Student: What surface does this nanobody cover on SKIP19, the Arabidopsis F-box protein?

Tutor: A mostly helical patch, where lysines and arginines lie beside hydrophobic and acidic side chains. All structures and binding outcomes here come from prediction, not measurement.

Student: The target reads: MASSSSPPAAMEVGESTNWTELPPELTSAILHRLGAIEILENAQKVCRSWRRVCKDPSMWRKIDMHNLGDLDDMDYNLEIMCRHAVDRSQGGLVDIGIWYFGTVDLLNYIAHRSSNLRSLRLIRCSQITDDGFVEAVVKLPLEELELSYCSFSVESLRVVGQCCLNMKTLKLNKHPQKENDDDALAIAETMPKLRHLQLCGNGLSDTGLNAILDNCSNLEHLDLRRCFNVNLVGDLQKRCFESVKVVRHPNDSIHDIDIGSSEDEDPYDFSDIDLMSGDDDFEGYYDFSGASDFSDYDQFDF

The starting binder, numbered sequentially, reads: QVQLQESGGGLVQAGGSLRLSCAASGFDFDYYAMGWYRQAPGKEREFVATISSGGSTYYADSVKGRFTISRDNAKNTVYLQMNSLKPEDTAVYYCAADWGSEYEDYDYWGQGTQVTVSS

What does D28E in the binder's CDR1 do?

Tutor: Predicted affinity falls slightly, so the starting design remains the template, our best so far. Either acid rests against target I80. The pose shifts, but the contacts don't explain the loss.

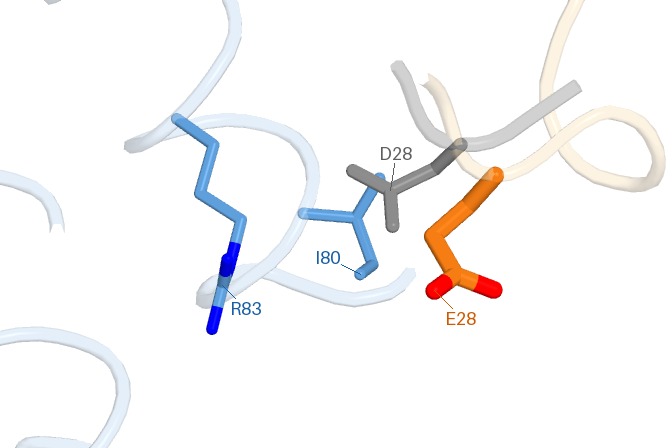
D28E near target I80 and R83, with the old side chain gray, the new one orange and target residues blue. The close-ups each come from a single predicted structure, whose polar contacts are dashed; a bond that most other predictions lack is treated as absent in the text.

Student: What about Y31T in CDR1, with S101I and E102P in CDR3?

Tutor: Predicted affinity falls sharply, and the template stays. Binder Y31 lay against target N77 and I80, and binder E102 against target K45, while S101 had no stable partner. This candidate cannot be placed reliably; losing the ring or constraining the loop with proline may be responsible.

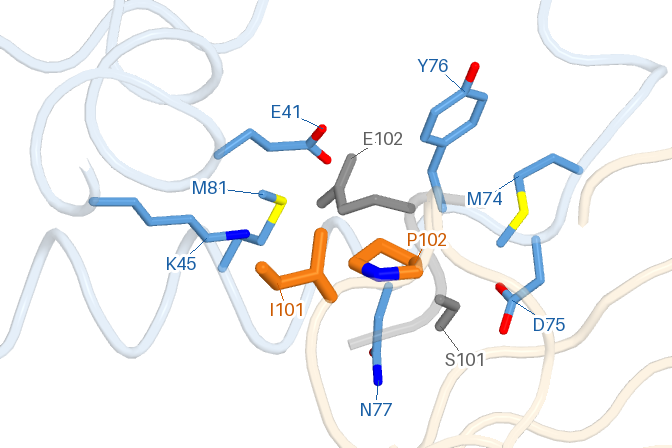
E102P and S101I, with the old binder overlaid on the new pose, near target E41, K45 and Y76.

Student: And F27R with D28T?

Tutor: Predicted affinity rises, making this the template. Binder F27 had no lasting contact, whereas R27 lies along target R83, forms a salt bridge with D87 and hydrogen-bonds to Y109. Binder T28 still meets target I80. The arginine seems the likelier cause, though the edits come together and the pose moves.

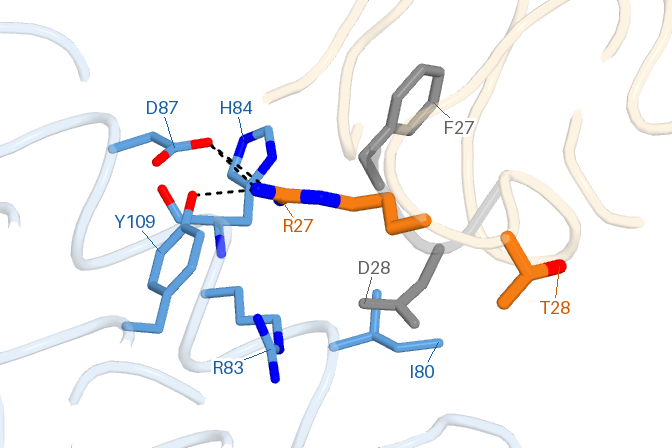
F27R and D28T, with the old binder overlaid on the new pose, near target I80, R83, D87 and Y109.

Student: How does a candidate with T28D, G100D and E102S fare?

Tutor: It becomes the template, with a rise in predicted affinity. Binder G100 only grazed the target; D100 leans on target K45 and gains a salt bridge and backbone hydrogen bond to R51. Binder positions 28 and 102 keep their contacts, so an acid beside basic residues plausibly explains the gain.

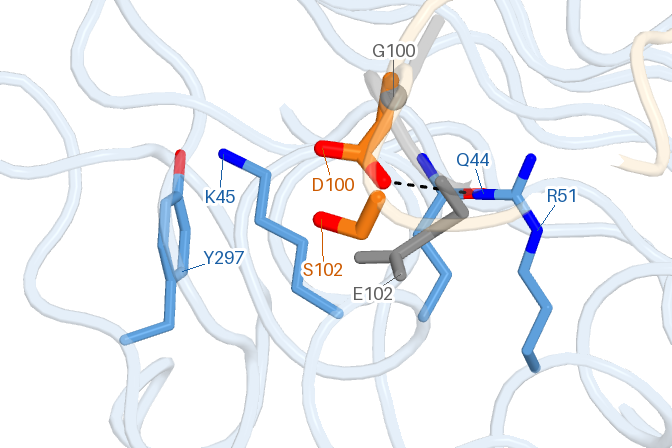
G100D and E102S near target Q44, K45 and R51.

Student: What happens with D28E and Y31W?

Tutor: Predicted affinity probably falls, so neither is kept. Tryptophan covers target Y76, N77 and I80 just as tyrosine did, finding no new partner for its larger ring. Binder E28 still touches target I80, but binder R27 no longer does.

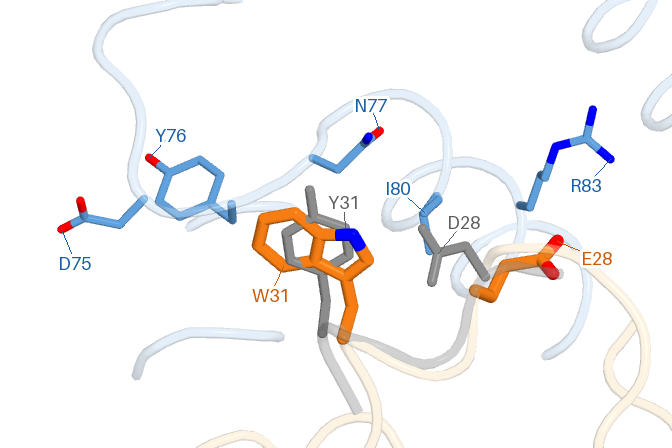
Y31W and D28E near target Y76, N77 and I80.

Student: And R27Y, D100G and S102E together?

Tutor: There is a large fall in predicted affinity, and the template stands. Binder Y27 still meets target R83 but lacks arginine's links to D87 and Y109. Binder G100 gives up the salt bridge to target R51, and E102 has no stable contact. Both lost charge pairs may matter.

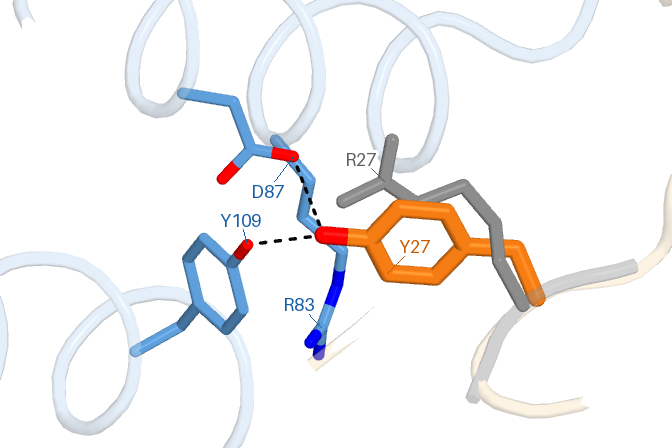
R27Y, with the old binder overlaid on the new pose, near target R83, D87 and Y109.

Student: What do W99K and Y103Q do in CDR3?

Tutor: Predicted affinity falls steeply, so both are dropped. Binder W99 nestled among target L40, I80, M81 and H84 and hydrogen-bonded to E41. Binder Y103 lay against target K45, C47, R48 and R51. No trustworthy pose emerges, perhaps because flexible polar chains cannot replace those broad rings.

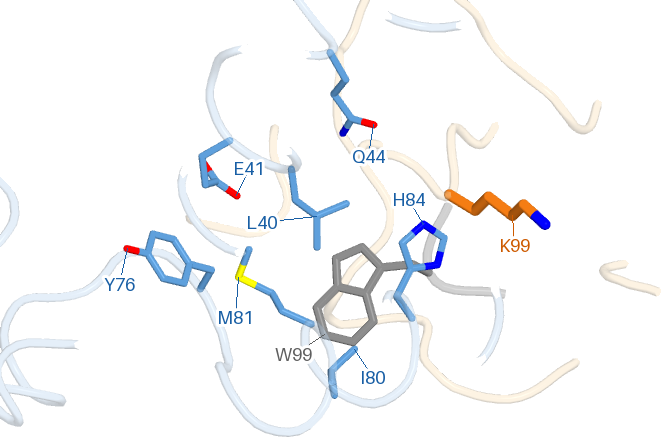
W99K near target L40, E41, I80, M81 and H84.

Student: How about D28E, S53R, Y58N and E104D?

Tutor: Predicted affinity rises, and all four enter the template. In CDR2, binder R53 forms a salt bridge with target E41, where serine had no partner; position 58 stays out of contact. Binder D104 loses glutamate's bridge to target R48, and E28 only brushes target I80. The new charge pair may outweigh those losses, but it isn't tested alone.

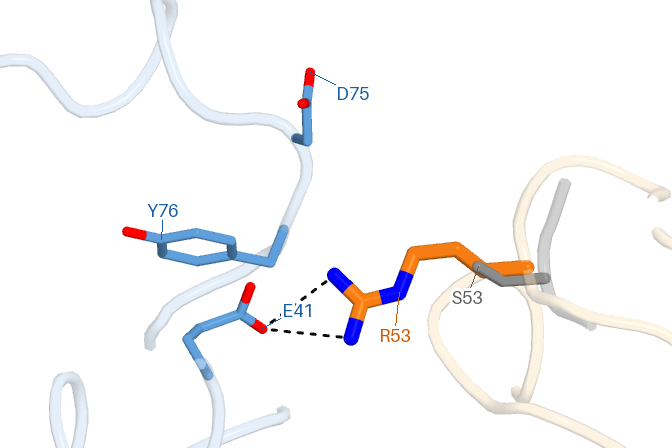
S53R near target E41, D75 and Y76.

Student: What follows from D107S and Y108Q?

Tutor: A steep fall in predicted affinity, leaving the template unchanged. Binder D107 bridged to target K55 and R88, whereas serine only hydrogen-bonds to K55. Binder Y108 packed and hydrogen-bonded with target H84 and D87, and glutamine holds neither. Binder R27 also loses target D87, suggesting the damage spreads.

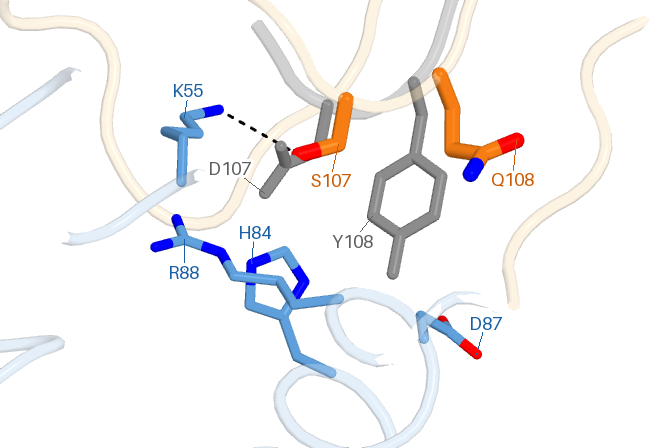
D107S and Y108Q near target K55, H84, D87 and R88.

Student: And S102A with D104E?

Tutor: Predicted affinity holds about level, so the template stays. Binder E104 regains the salt bridge to target R48, while A102 loses a faint touch on target K45. An added salt bridge need not bring a net gain.

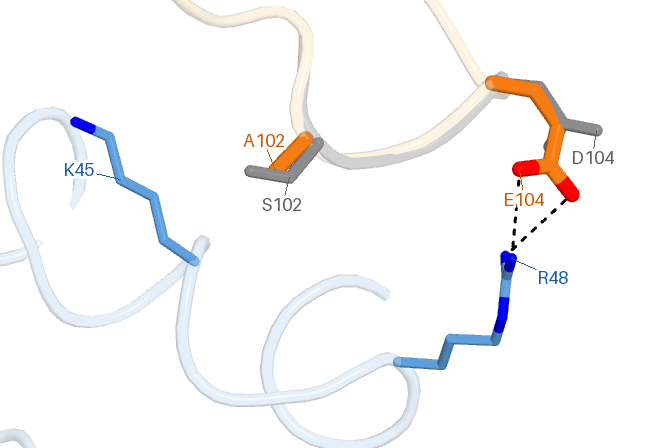
D104E and S102A near target K45 and R48.

Student: What if D104E comes with S101A?

Tutor: Predicted affinity falls a long way, and the candidate is set aside. Binder E104 again reaches target R48, but binder R27 trades target D87 for E79 and sits near the like charge of R83. Since D104E was tolerated alongside S102A, suspicion falls on S101A. Neither residue at 101 holds the target, so the hydroxyl might support the loop's shape.

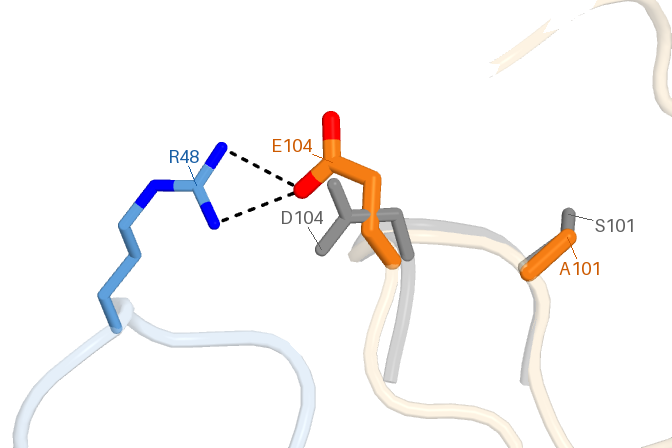
D104E and S101A near target R48.

Student: What does E28R do alone?

Tutor: It gives a slight rise in predicted affinity and joins the template. Both side chains merely skim target I80, but binder R53 gains a salt bridge to target D75, so the benefit may be indirect.

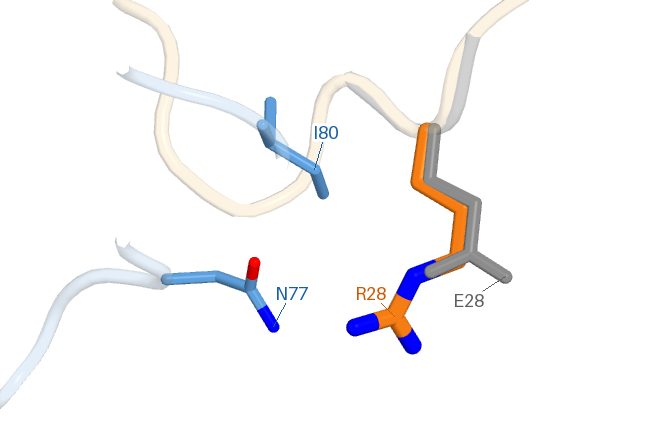
E28R near target N77 and I80.

Student: And R28E, S101L and D104E?

Tutor: Predicted affinity falls heavily, and none is kept. Binder position 28 still skims target I80, and 101 and 104 remain without stable partners. Elsewhere, binder R53 loses target D75, and binder Y103 loses target K45. Leucine may disturb the loop, though the edits aren't separated.

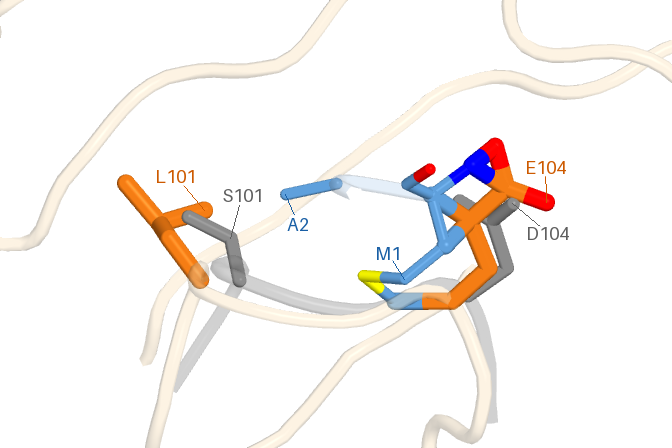
D104E and S101L with target M1 and A2.

Student: How does S101T fare?

Tutor: Predicted affinity is essentially unchanged, so the template keeps serine. Threonine adds hydrogen bonds to target R51 and Y297, while other contacts go, including binder R53's bridge to target D75. Its tolerance fits a preference for a small hydroxyl-bearing residue here.

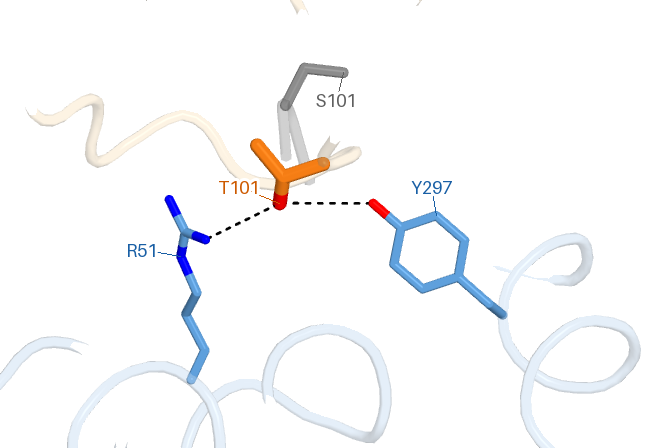
S101T, with the old binder overlaid on the new pose, near target R51 and Y297.

Student: Which design is best overall?

Tutor: The E28R candidate, with predicted affinity far above the start. It carries F27R, D28R, S53R, Y58N, G100D, E102S and E104D: QVQLQESGGGLVQAGGSLRLSCAASGRRFDYYAMGWYRQAPGKEREFVATISRGGSTNYADSVKGRFTISRDNAKNTVYLQMNSLKPEDTAVYYCAADWDSSYDDYDYWGQGTQVTVSS

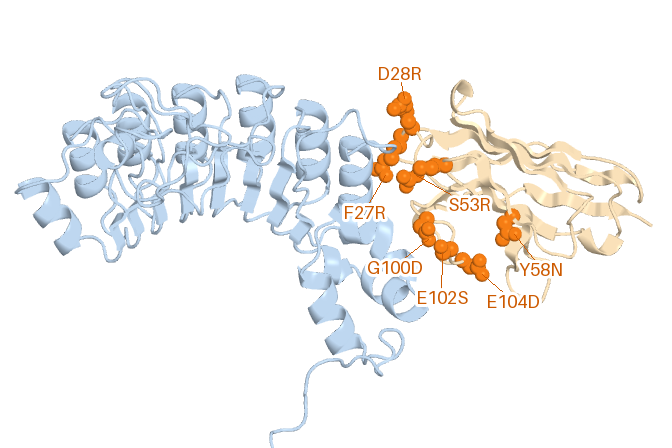
The final complex, with the target pale blue, the binder pale orange and side chains that differ from the start as orange spheres.

Student: So what does this target want from a binder?

Tutor: The predictions favor aromatic packing surrounded by complementary charges. On the binder, that means rings at Y31, Y32, W99, Y103 and Y108, and acids at D98, D100, D105 and D107 facing target K45, R51, K55 and R88. They also favor arginines at binder 27, reaching target D87, and binder 53, reaching target E41 and D75.

Much of this rests on grouped edits, but the predictions argue against replacing those rings with smaller polar residues, removing the charges at binder 27, 100 or 107, or putting a purely nonpolar side chain at 101, where serine or threonine fares best.